Changing a small binder against the FAD assembly factor SdhE

The target is the FAD assembly factor SdhE from Hyphomicrobiales.
Target sequence: MINDIENIRKKILFRSWHRGTKEMDLILGEFANNNVSDMDLEDLNKFQEFLNLSDPDLYKWIMTEDDSFPKEFESLFKKIISQKIS
Starting binder sequence: SREKKLIRLLEALAENYGAESVDDYKRIYGDLLKLFSPKLAKKFKKLVKKKKSVDDVAQTVYRVVENDEDYSVDDFINFIVNVFGDEVEDVLNQ

Predicted complex (target, then binder):
Amino acid sequence: MINDIENIRKKILFRSWHRGTKEMDLILGEFANNNVSDMDLEDLNKFQEFLNLSDPDLYKWIMTEDDSFPKEFESLFKKIISQKIS
Amino acid sequence: SREKKLIRLLEALAENYGAESVDDYKRIYGDLLKLFSPKLAKKFKKLVKKKKSVDDVAQTVYRVVENDEDYSVDDFINFIVNVFGDEVEDVLNQ
Repeated sequence: MINDIENIRKKILFRSWHRGTKEMDLILGEFANNNVSDMDLEDLNKFQEFLNLSDPDLYKWIMTEDDSFPKEFESLFKKIISQKIS
Repeated sequence: SREKKLIRLLEALAENYGAESVDDYKRIYGDLLKLFSPKLAKKFKKLVKKKKSVDDVAQTVYRVVENDEDYSVDDFINFIVNVFGDEVEDVLNQ
């Protein structure tokens, strides 16, 4: 239902802004601000799984651009890294 | 009481997101209120500026919601349950 998908978006926004370091908060929070309204349910579910990854792993893959990330999240990592640079 | 239930939900949520300092609680609760009502979040931010204890910050959330003409404390509790229910399940068993 539409109310369920909007609640998922709200939770994703909150989770993205509260990662525990200022740098990761800004990168993930701004990405979520710019993108969650355009995501369908499948994309939102993938993003929720992405946010369950550990903060040290996310930092490594995003900030050092280490390409060892799980293949299932490749599209998300590439998009986040692209928007981080711009 | 409604006050106690809200404060327990707020504490559970803040602990899940690693709140330690009073400023952490101010930020987390302000962001939570902003998802519910940007108007209430603005009121909260002004009122909480000089608060120095976690208890005072949580009570400020309650009073901002309770004093509002458009929303009840139950409305805010239901919002928290609908968005974050899986993260506050221990409190929901009461």
Both the structures and the binding outcomes described here are computer predictions, and none has been measured.

1. What happens when the starting design, the first parent, takes threonine in place of Asn82 and tyrosine in place of Val83? Both residues sit on the binder's fifth helix. Asn82 only grazes the target's Asn7, while Val83 rests against the target's Asn7, Lys10 and Lys11. The mutant scores far below the parent, which stays in place. The binder is no longer placed reliably on the target, so there are no new contacts to read. Tyrosine is much larger than valine and may not fit this close contact, though the threonine could also contribute.

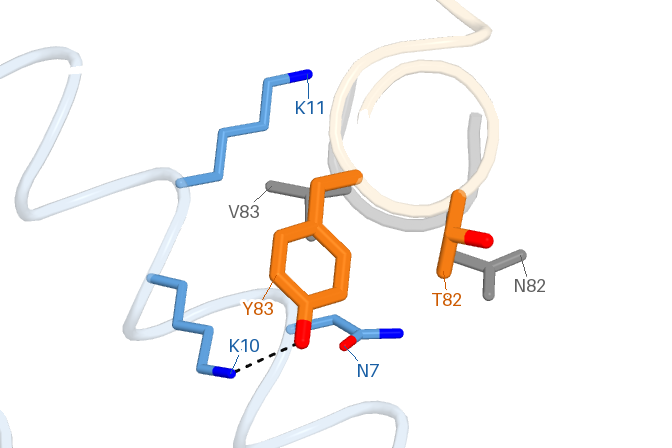
Close-up of tyrosine in place of Val83 and threonine in place of Asn82, with the old side chains gray, the new ones orange and the target's Asn7, Lys10 and Lys11 blue. Throughout, dashed lines are the polar contacts of just the one model drawn; the discussion ignores those that don't recur across predictions.

2. How does the parent respond to glutamine in place of Tyr17 and asparagine in place of Asp86? Tyr17, on the first helix, lies against the target's Phe14, Arg15 and His18. Asp86, on the fifth, forms a salt bridge with the target's Lys11. Predicted binding is much weaker, and the parent is kept. Again the model settles on no dependable arrangement. Glutamine has no aromatic ring and asparagine has no charge, so either loss could matter; the pair cannot be separated here.

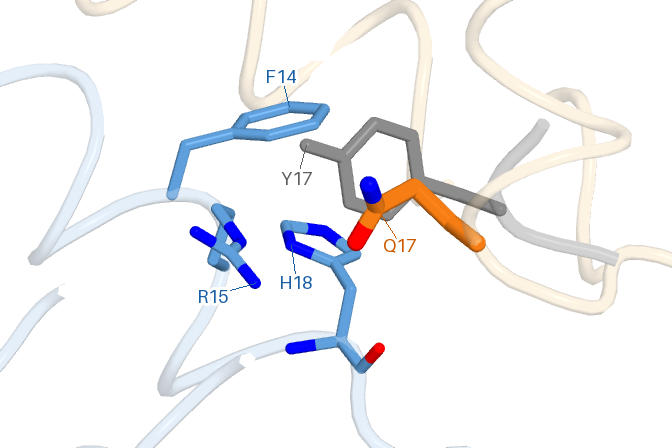
Close-up of glutamine in place of Tyr17, with the target's Phe14, Arg15 and His18.

3. What if isoleucine stands in place of Leu32 and alanine in place of Leu35? These are second-helix residues: Leu32 makes slight contact with the target's Phe14, and Leu35 nestles against its Lys10 and Phe14. This mutant scores below the parent, which carries on unchanged. Ile32 now sits more firmly against Phe14, but Ala35 keeps only a hydrogen bond from its backbone to Lys10. Elsewhere, Val83 loses Lys10 and Glu87 loses its salt bridge with Lys11. A likely reason is that alanine is too small to replace leucine's greasy contact.

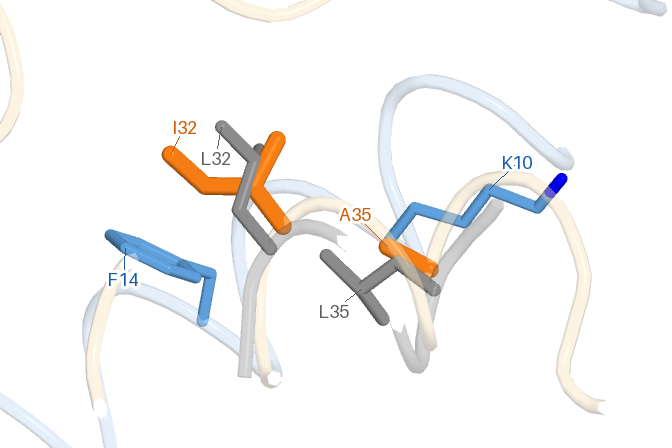
Close-up of alanine in place of Leu35 and isoleucine in place of Leu32, with the target's Lys10 and Phe14.

4. Does it matter if threonine goes in place of Asn16 and aspartate in place of Glu87? Asn16, on the first helix, has no lasting contact with the target. Glu87, on the fifth, both lies against the target's Lys11 and forms a salt bridge with it. The mutant is about level with the parent, and neither change is carried forward. Asp87 keeps the salt bridge but not the packing, while neighboring Asp86 loses its own bridge to Lys11. The retained negative charge at position 87 may explain why so little changes.

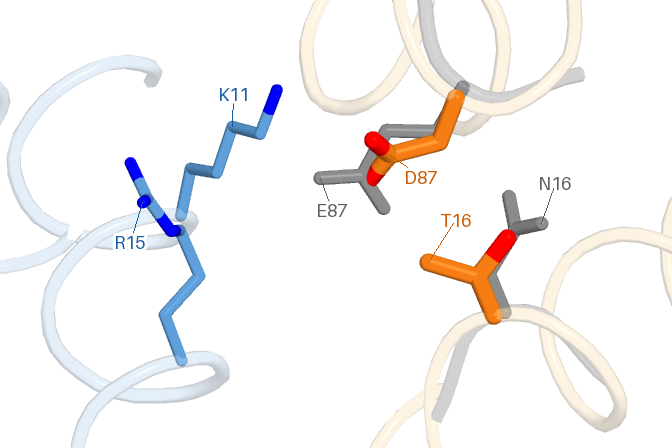
Close-up of aspartate in place of Glu87 and threonine in place of Asn16, with the target's Lys11 and Arg15.

5. What do lysine in place of Gly18 and leucine in place of Asp68 do? Both positions are in loops, and neither old residue holds a steady contact with the target. The mutant scores above the parent and becomes the new parent, so Lys18 and Leu68 are carried forward. Lys18 just reaches the target's Asp55, and Leu68 still touches nothing consistently. The clearer gain is at the binder's unchanged Arg27, which now hydrogen-bonds to the backbone of the target's Trp17 and forms a salt bridge with its Asp25. How the two changes lead to this is not evident from the contacts, nor is either one's share.

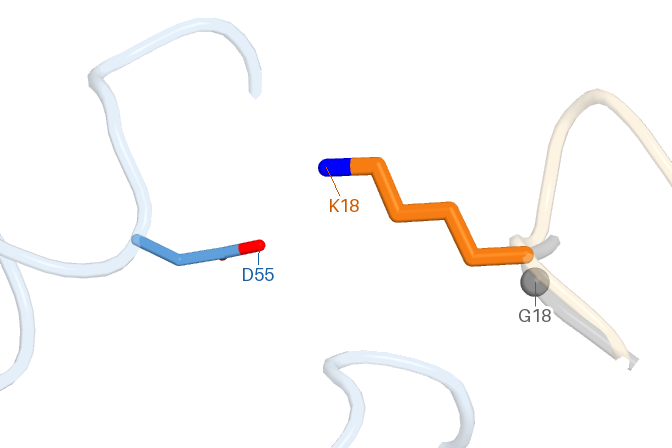
Close-up of lysine in place of Gly18, with the target's Asp55.

6. How does the new parent fare with arginine in place of Tyr17 and leucine in place of Asn82? Tyr17 still covers the target's Phe14, Arg15 and His18, and Asn82 still only brushes Asn7. Predicted binding falls sharply, and the parent stands. Arg17 rests against Phe14 and His18 but not Arg15, whose like charge probably makes it a poor partner. Leu82 contacts Asn7 more fully, yet Val83 loses Lys10 and Glu87 loses all its listed contact with Lys11. Both changes are suspects.

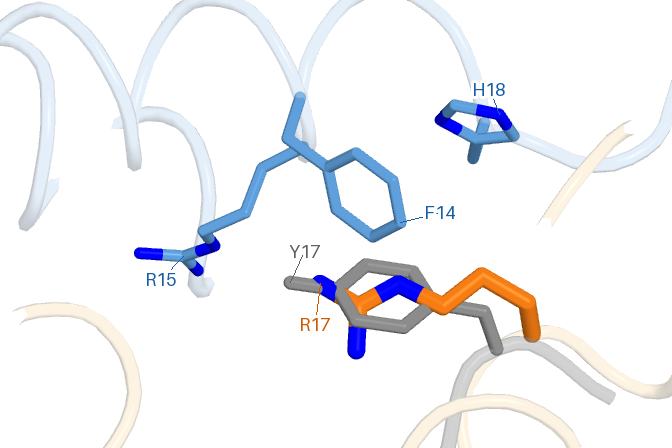
Close-up of arginine in place of Tyr17, with the target's Phe14, Arg15 and His18.

7. What follows from phenylalanine in place of Leu32 and tyrosine in place of Phe79? Leu32 lightly meets the target's Phe14 from the second helix; Phe79, on the fifth, has similarly slight contact with the target's Lys10. The result is far below the parent, which remains. Both new residues appear to gain: Phe32 lies against Phe14, and Tyr79 hydrogen-bonds to Lys10. But Arg27 loses both its bonds to the target, and Asp31 no longer rests against Phe14. The larger ring at position 32 may push neighboring contacts aside.

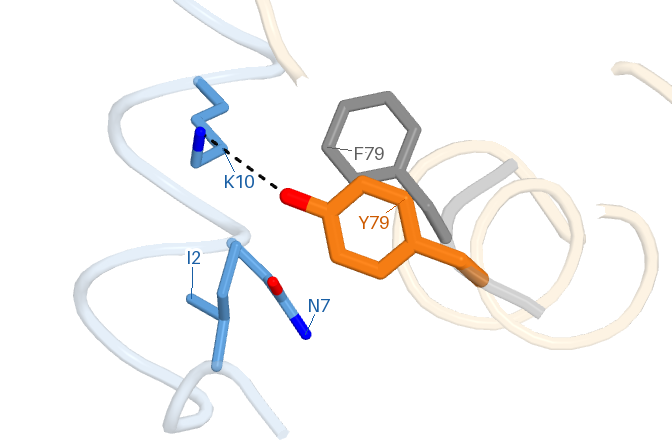
Close-up of tyrosine in place of Phe79, with the target's Ile2, Asn7 and Lys10.

8. What becomes of the interface with isoleucine in place of Asp31 and glutamine in place of Glu87? Asp31, on the second helix, sits against the target's Phe14 and His18 and hydrogen-bonds to His18. Glu87 packs beside Lys11 and pairs with its charge. The mutant scores far lower, leaving the parent as it was. No trustworthy placement remains to show new contacts. Isoleucine cannot make a side-chain hydrogen bond to His18, which is one plausible cause, but the glutamine changes at the same time.

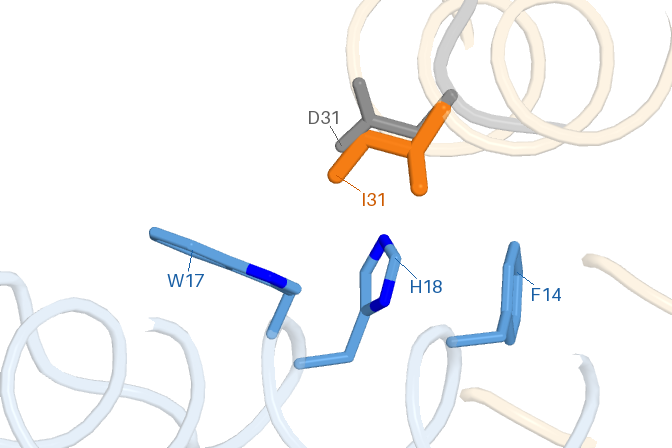
Close-up of isoleucine in place of Asp31, with the target's Phe14, Trp17 and His18.

9. And with proline in place of Tyr17 and glutamine in place of Arg27? Tyr17 lies over the target's Phe14, Arg15 and His18, while Arg27, on the second helix, bonds to Trp17's backbone and to Asp25. Predicted binding is weaker, so the parent holds its place. Pro17 shifts to His18, Arg19 and Gly20 of the target, and Gln27 merely skims His18. Some contacts appear: the backbones of Leu13 and Asn16 hydrogen-bond to Arg15, and Ile28 leans on Phe14, though Asp31 no longer does. Uncharged glutamine cannot form the salt bridge with Asp25, a likely part of the loss.

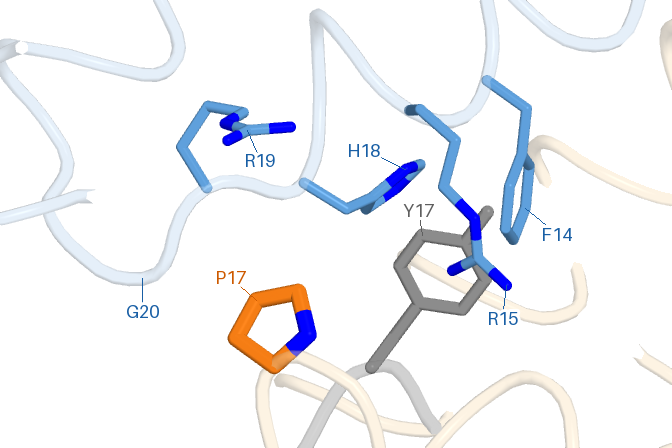
Close-up of proline in place of Tyr17, with the target's Phe14, Arg15, His18, Arg19 and Gly20.

10. What if the two neighboring acids trade identities, with glutamate in place of Asp86 and aspartate in place of Glu87? Both old residues form salt bridges with the target's Lys11, and Glu87 also packs against it. The mutant comes out roughly even with the parent, which is retained. Glu86 now has only slight contact with Lys11, while Asp87 keeps a salt bridge. Both positions still carry negative charge near a positive lysine, which may be why the outcome hardly moves.

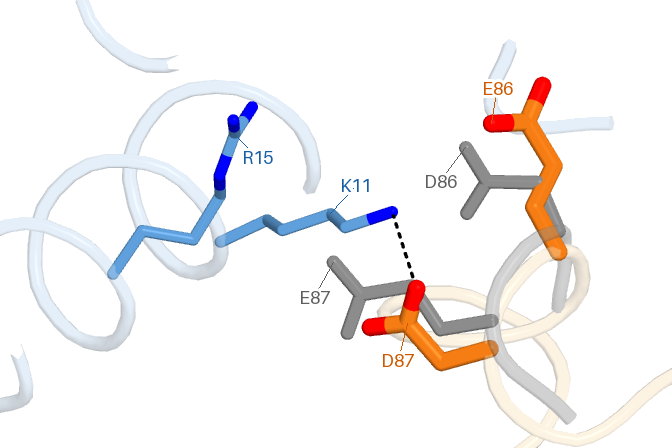
Close-up of aspartate in place of Glu87 and glutamate in place of Asp86, with the target's Lys11 and Arg15.

11. How much depends on the fifth helix's aromatic residues, with leucine in place of Phe79 and isoleucine in place of Phe84? Phe79 just meets the target's Lys10, whereas Phe84 is pressed against Lys11 and Phe14. Predicted binding drops steeply, and the parent is unchanged. Ile84 keeps Phe14 but loses Lys11; Leu79 now grazes Asn7. Leu32 gains contact with Phe14, but Tyr17 loses Arg15 and Glu87 loses Lys11. Isoleucine is smaller than phenylalanine and has no ring, so it probably covers less of the target, though Leu79 may share the blame.

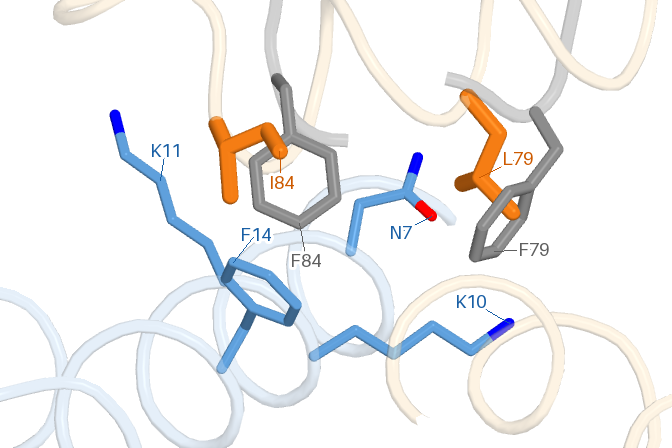
Close-up of isoleucine in place of Phe84 and leucine in place of Phe79, with the target's Asn7, Lys10, Lys11 and Phe14.

12. What is the effect of alanine in place of Val22 and glutamine in place of Glu87? Val22, on the second helix, has no steady contact with the target; Glu87 packs on Lys11 and forms a salt bridge with it. Predicted binding is stronger than the parent's, so this mutant takes over, with Ala22 and Gln87 carried forward. Gln87 still rests on Lys11 but, being uncharged, gives up the salt bridge. Ala22 makes no steady contact either. Nothing in these contacts explains the gain, and the two changes cannot be told apart.

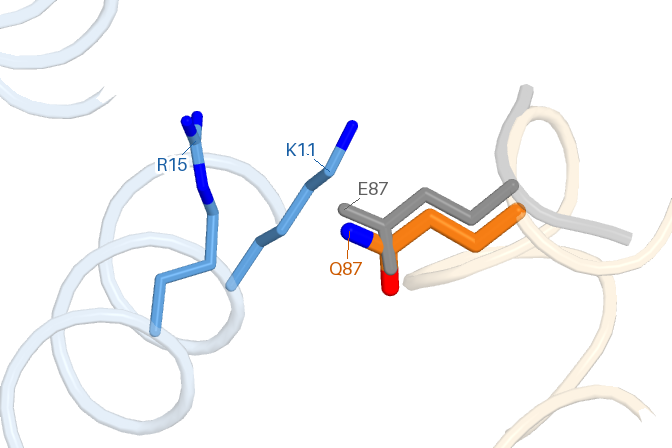
Close-up of glutamine in place of Glu87, with the target's Lys11 and Arg15.

13. What does glutamate in place of Tyr17 do alongside tryptophan in place of Phe79? In the latest parent, Tyr17 still lies against the target's Phe14, Arg15 and His18, and Phe79 has its slight contact with Lys10. The mutant scores far below, and the parent stays. The model offers no reliable placement. Glutamate could in principle suit the charge of Arg15, but it lacks the ring that sits against Phe14, which may matter more. The larger Trp79 is a second possible cause.

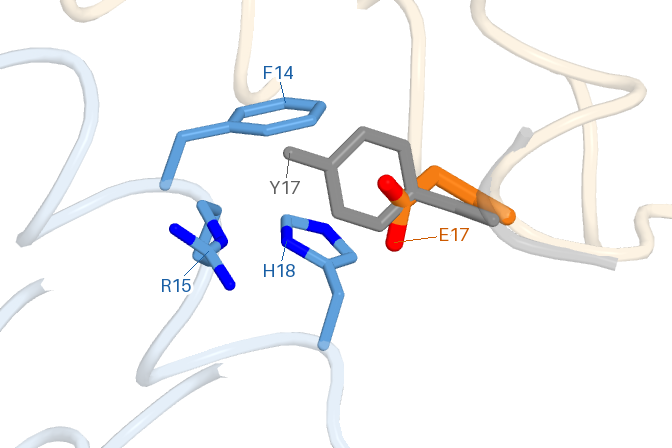
Close-up of glutamate in place of Tyr17, with the target's Phe14, Arg15 and His18.

14. Would another aromatic residue serve, with tryptophan in place of Tyr17 and serine in place of Phe79? The old contacts are the same: Tyr17 against Phe14, Arg15 and His18, Phe79 lightly on Lys10. This mutant scores below the parent, which is kept. Trp17 holds all three of Tyr17's contacts and adds a hydrogen bond to His18's backbone. Ser79 touches nothing steadily, Gln87 loses Lys11, and Phe36 gains Lys10. Since position 17 looks well served, the small, polar Ser79 may be the weaker point, but that remains a guess.

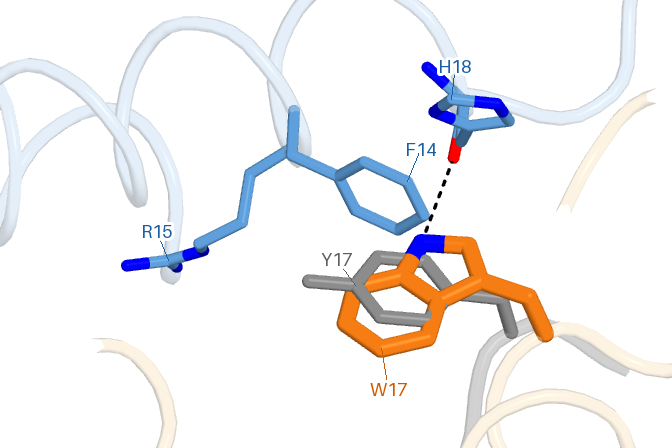
Close-up of tryptophan in place of Tyr17, with the target's Phe14, Arg15 and His18.

15. What about changes away from the interface, with lysine in place of Glu66 and aspartate in place of Tyr71? Glu66 is on the fourth helix and Tyr71 in a loop, and neither steadily touches the target. The outcome is practically the same as the parent's, and neither change is adopted. Lys66 and Asp71 make no steady contact either. Their distance from the target probably accounts for the small effect, even though both changes alter charge.

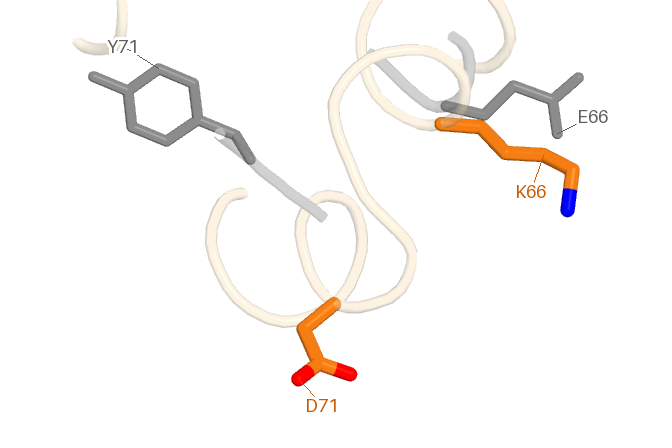
Close-up of lysine in place of Glu66 and aspartate in place of Tyr71, with no target residue near enough to be drawn.

16. What happens with leucine in place of Ile28 and phenylalanine in place of Asn82? Ile28, on the second helix, lightly touches the target's Phe14 and His18; Asn82 does the same to Asn7. Predicted binding is far weaker, and the parent continues. Leu28 actually settles more fully on Phe14 and His18, and Phe82 still only grazes Asn7. Val83, however, loses Lys10. The bulky ring at position 82 may disturb its neighbor Val83, although Leu28 cannot be cleared.

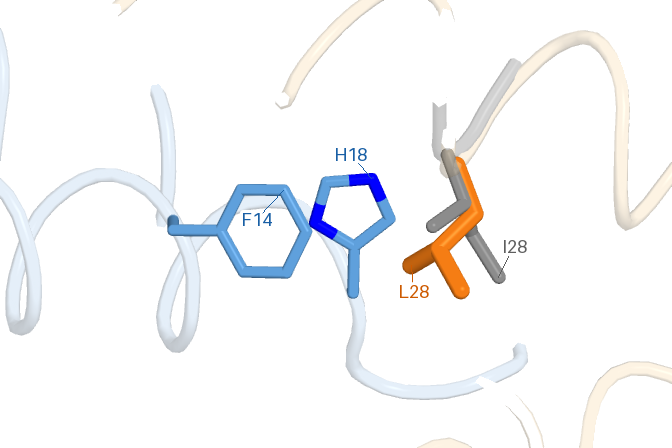
Close-up of leucine in place of Ile28, with the target's Phe14 and His18.

17. How is the parent affected by lysine in place of Ile28 and isoleucine in place of Phe84? Ile28 has its light contact with Phe14 and His18, and Phe84 presses on Lys11 and Phe14. The mutant falls far below the parent, which is left as it is. No dependable placement survives. Lysine puts a charge where a greasy side chain met Phe14, and the ring at position 84 is gone as well; either could be responsible.

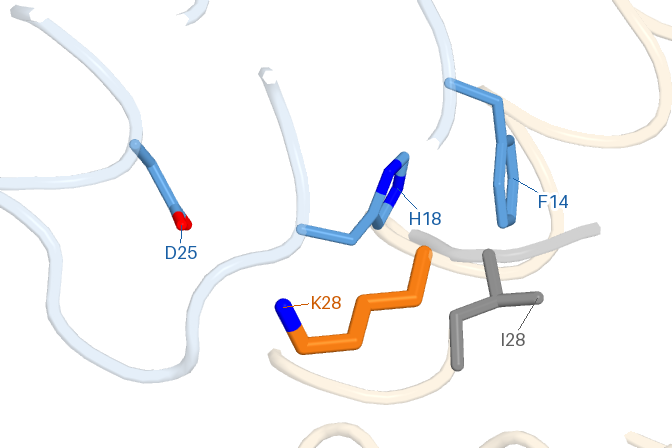
Close-up of lysine in place of Ile28, with the target's Phe14, His18 and Asp25.

18. What comes of phenylalanine in place of Leu32 and histidine in place of Gln87? Leu32 barely meets the target's Phe14, and Gln87 lies along Lys11. The score is again far lower, and the parent is retained. Phe32 gains a fuller contact with Phe14, and His87 reaches both Lys11 and Arg15. Yet Arg27 loses its bonds to Trp17 and Asp25, and Val83 loses Lys10. The added bulk at position 32 may cost more than its new contact returns, with His87 an alternative explanation.

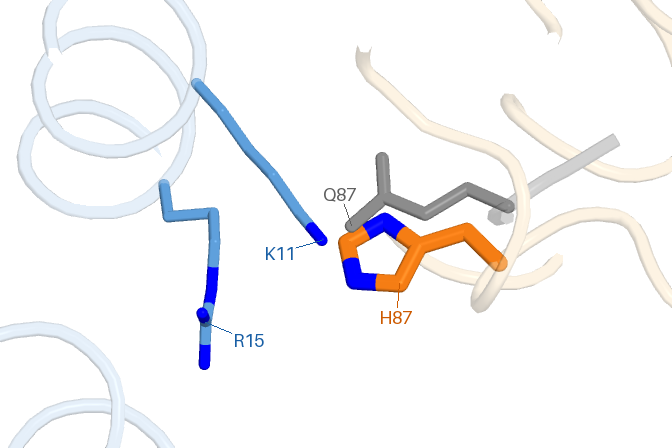
Close-up of histidine in place of Gln87, with the target's Lys11 and Arg15.

19. And what of proline in place of Ile28 together with phenylalanine in place of Leu32? Both old residues sit on the second helix and make slight contact with the target's Phe14, Ile28 also reaching His18. Predicted binding is much weaker than the parent's, and the parent remains. The model gives no reliable placement to inspect. Proline tends to disrupt helices, so it may disturb the whole second helix, though Phe32 could add to the damage.

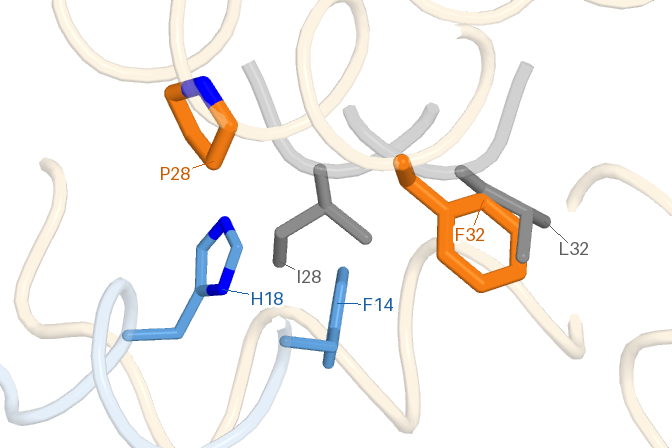
Close-up of proline in place of Ile28 and phenylalanine in place of Leu32, with the target's Phe14 and His18.

The best design overall is therefore the mutant from the twelfth question. It differs from the starting design by Lys18, Ala22, Leu68 and Gln87, and its predicted binding is stronger than the start's.
Final binder sequence: SREKKLIRLLEALAENYKAESADDYKRIYGDLLKLFSPKLAKKFKKLVKKKKSVDDVAQTVYRVVENLEDYSVDDFINFIVNVFGDQVEDVLNQ

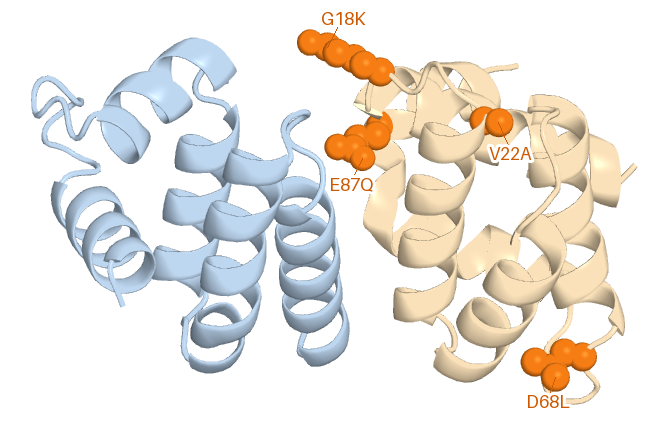
The whole final complex, with the target pale blue, the binder pale orange and the side chains that differ from the start shown as orange spheres.

What does this target want from a binder? The predictions favor an aromatic residue at position 17, against the target's Phe14, Arg15 and His18. Every replacement of Tyr17 scores lower, even tryptophan, though each arrives with a second change. On the second helix they favor Asp31 for His18, Arg27 for Trp17's backbone and Asp25, and a greasy side chain as large as leucine at position 35. Leu32 and Ile28 are best left alone: phenylalanine at 32 scores far lower in all three mutants that carry it, despite its fuller contact with Phe14, and leucine, lysine and proline at 28 all sit in much weaker mutants.

On the fifth helix, the predictions favor compact Val83 beside Asn7, Lys10 and Lys11, and the ring of Phe84 on Lys11 and Phe14. Changes at Phe79 and Asn82 appear only in losing mutants, so both are worth keeping, though no trial isolates them. Near Lys11, an acid at position 86 seems useful, while position 87 is more forgiving: aspartate leaves the score about level, and glutamine appears in the best design. What to avoid, then, is extra bulk at 32 and 83, loss of the ring at 17 or 84, and proline within the second helix. Because the changes come in pairs, these remain leanings rather than rules.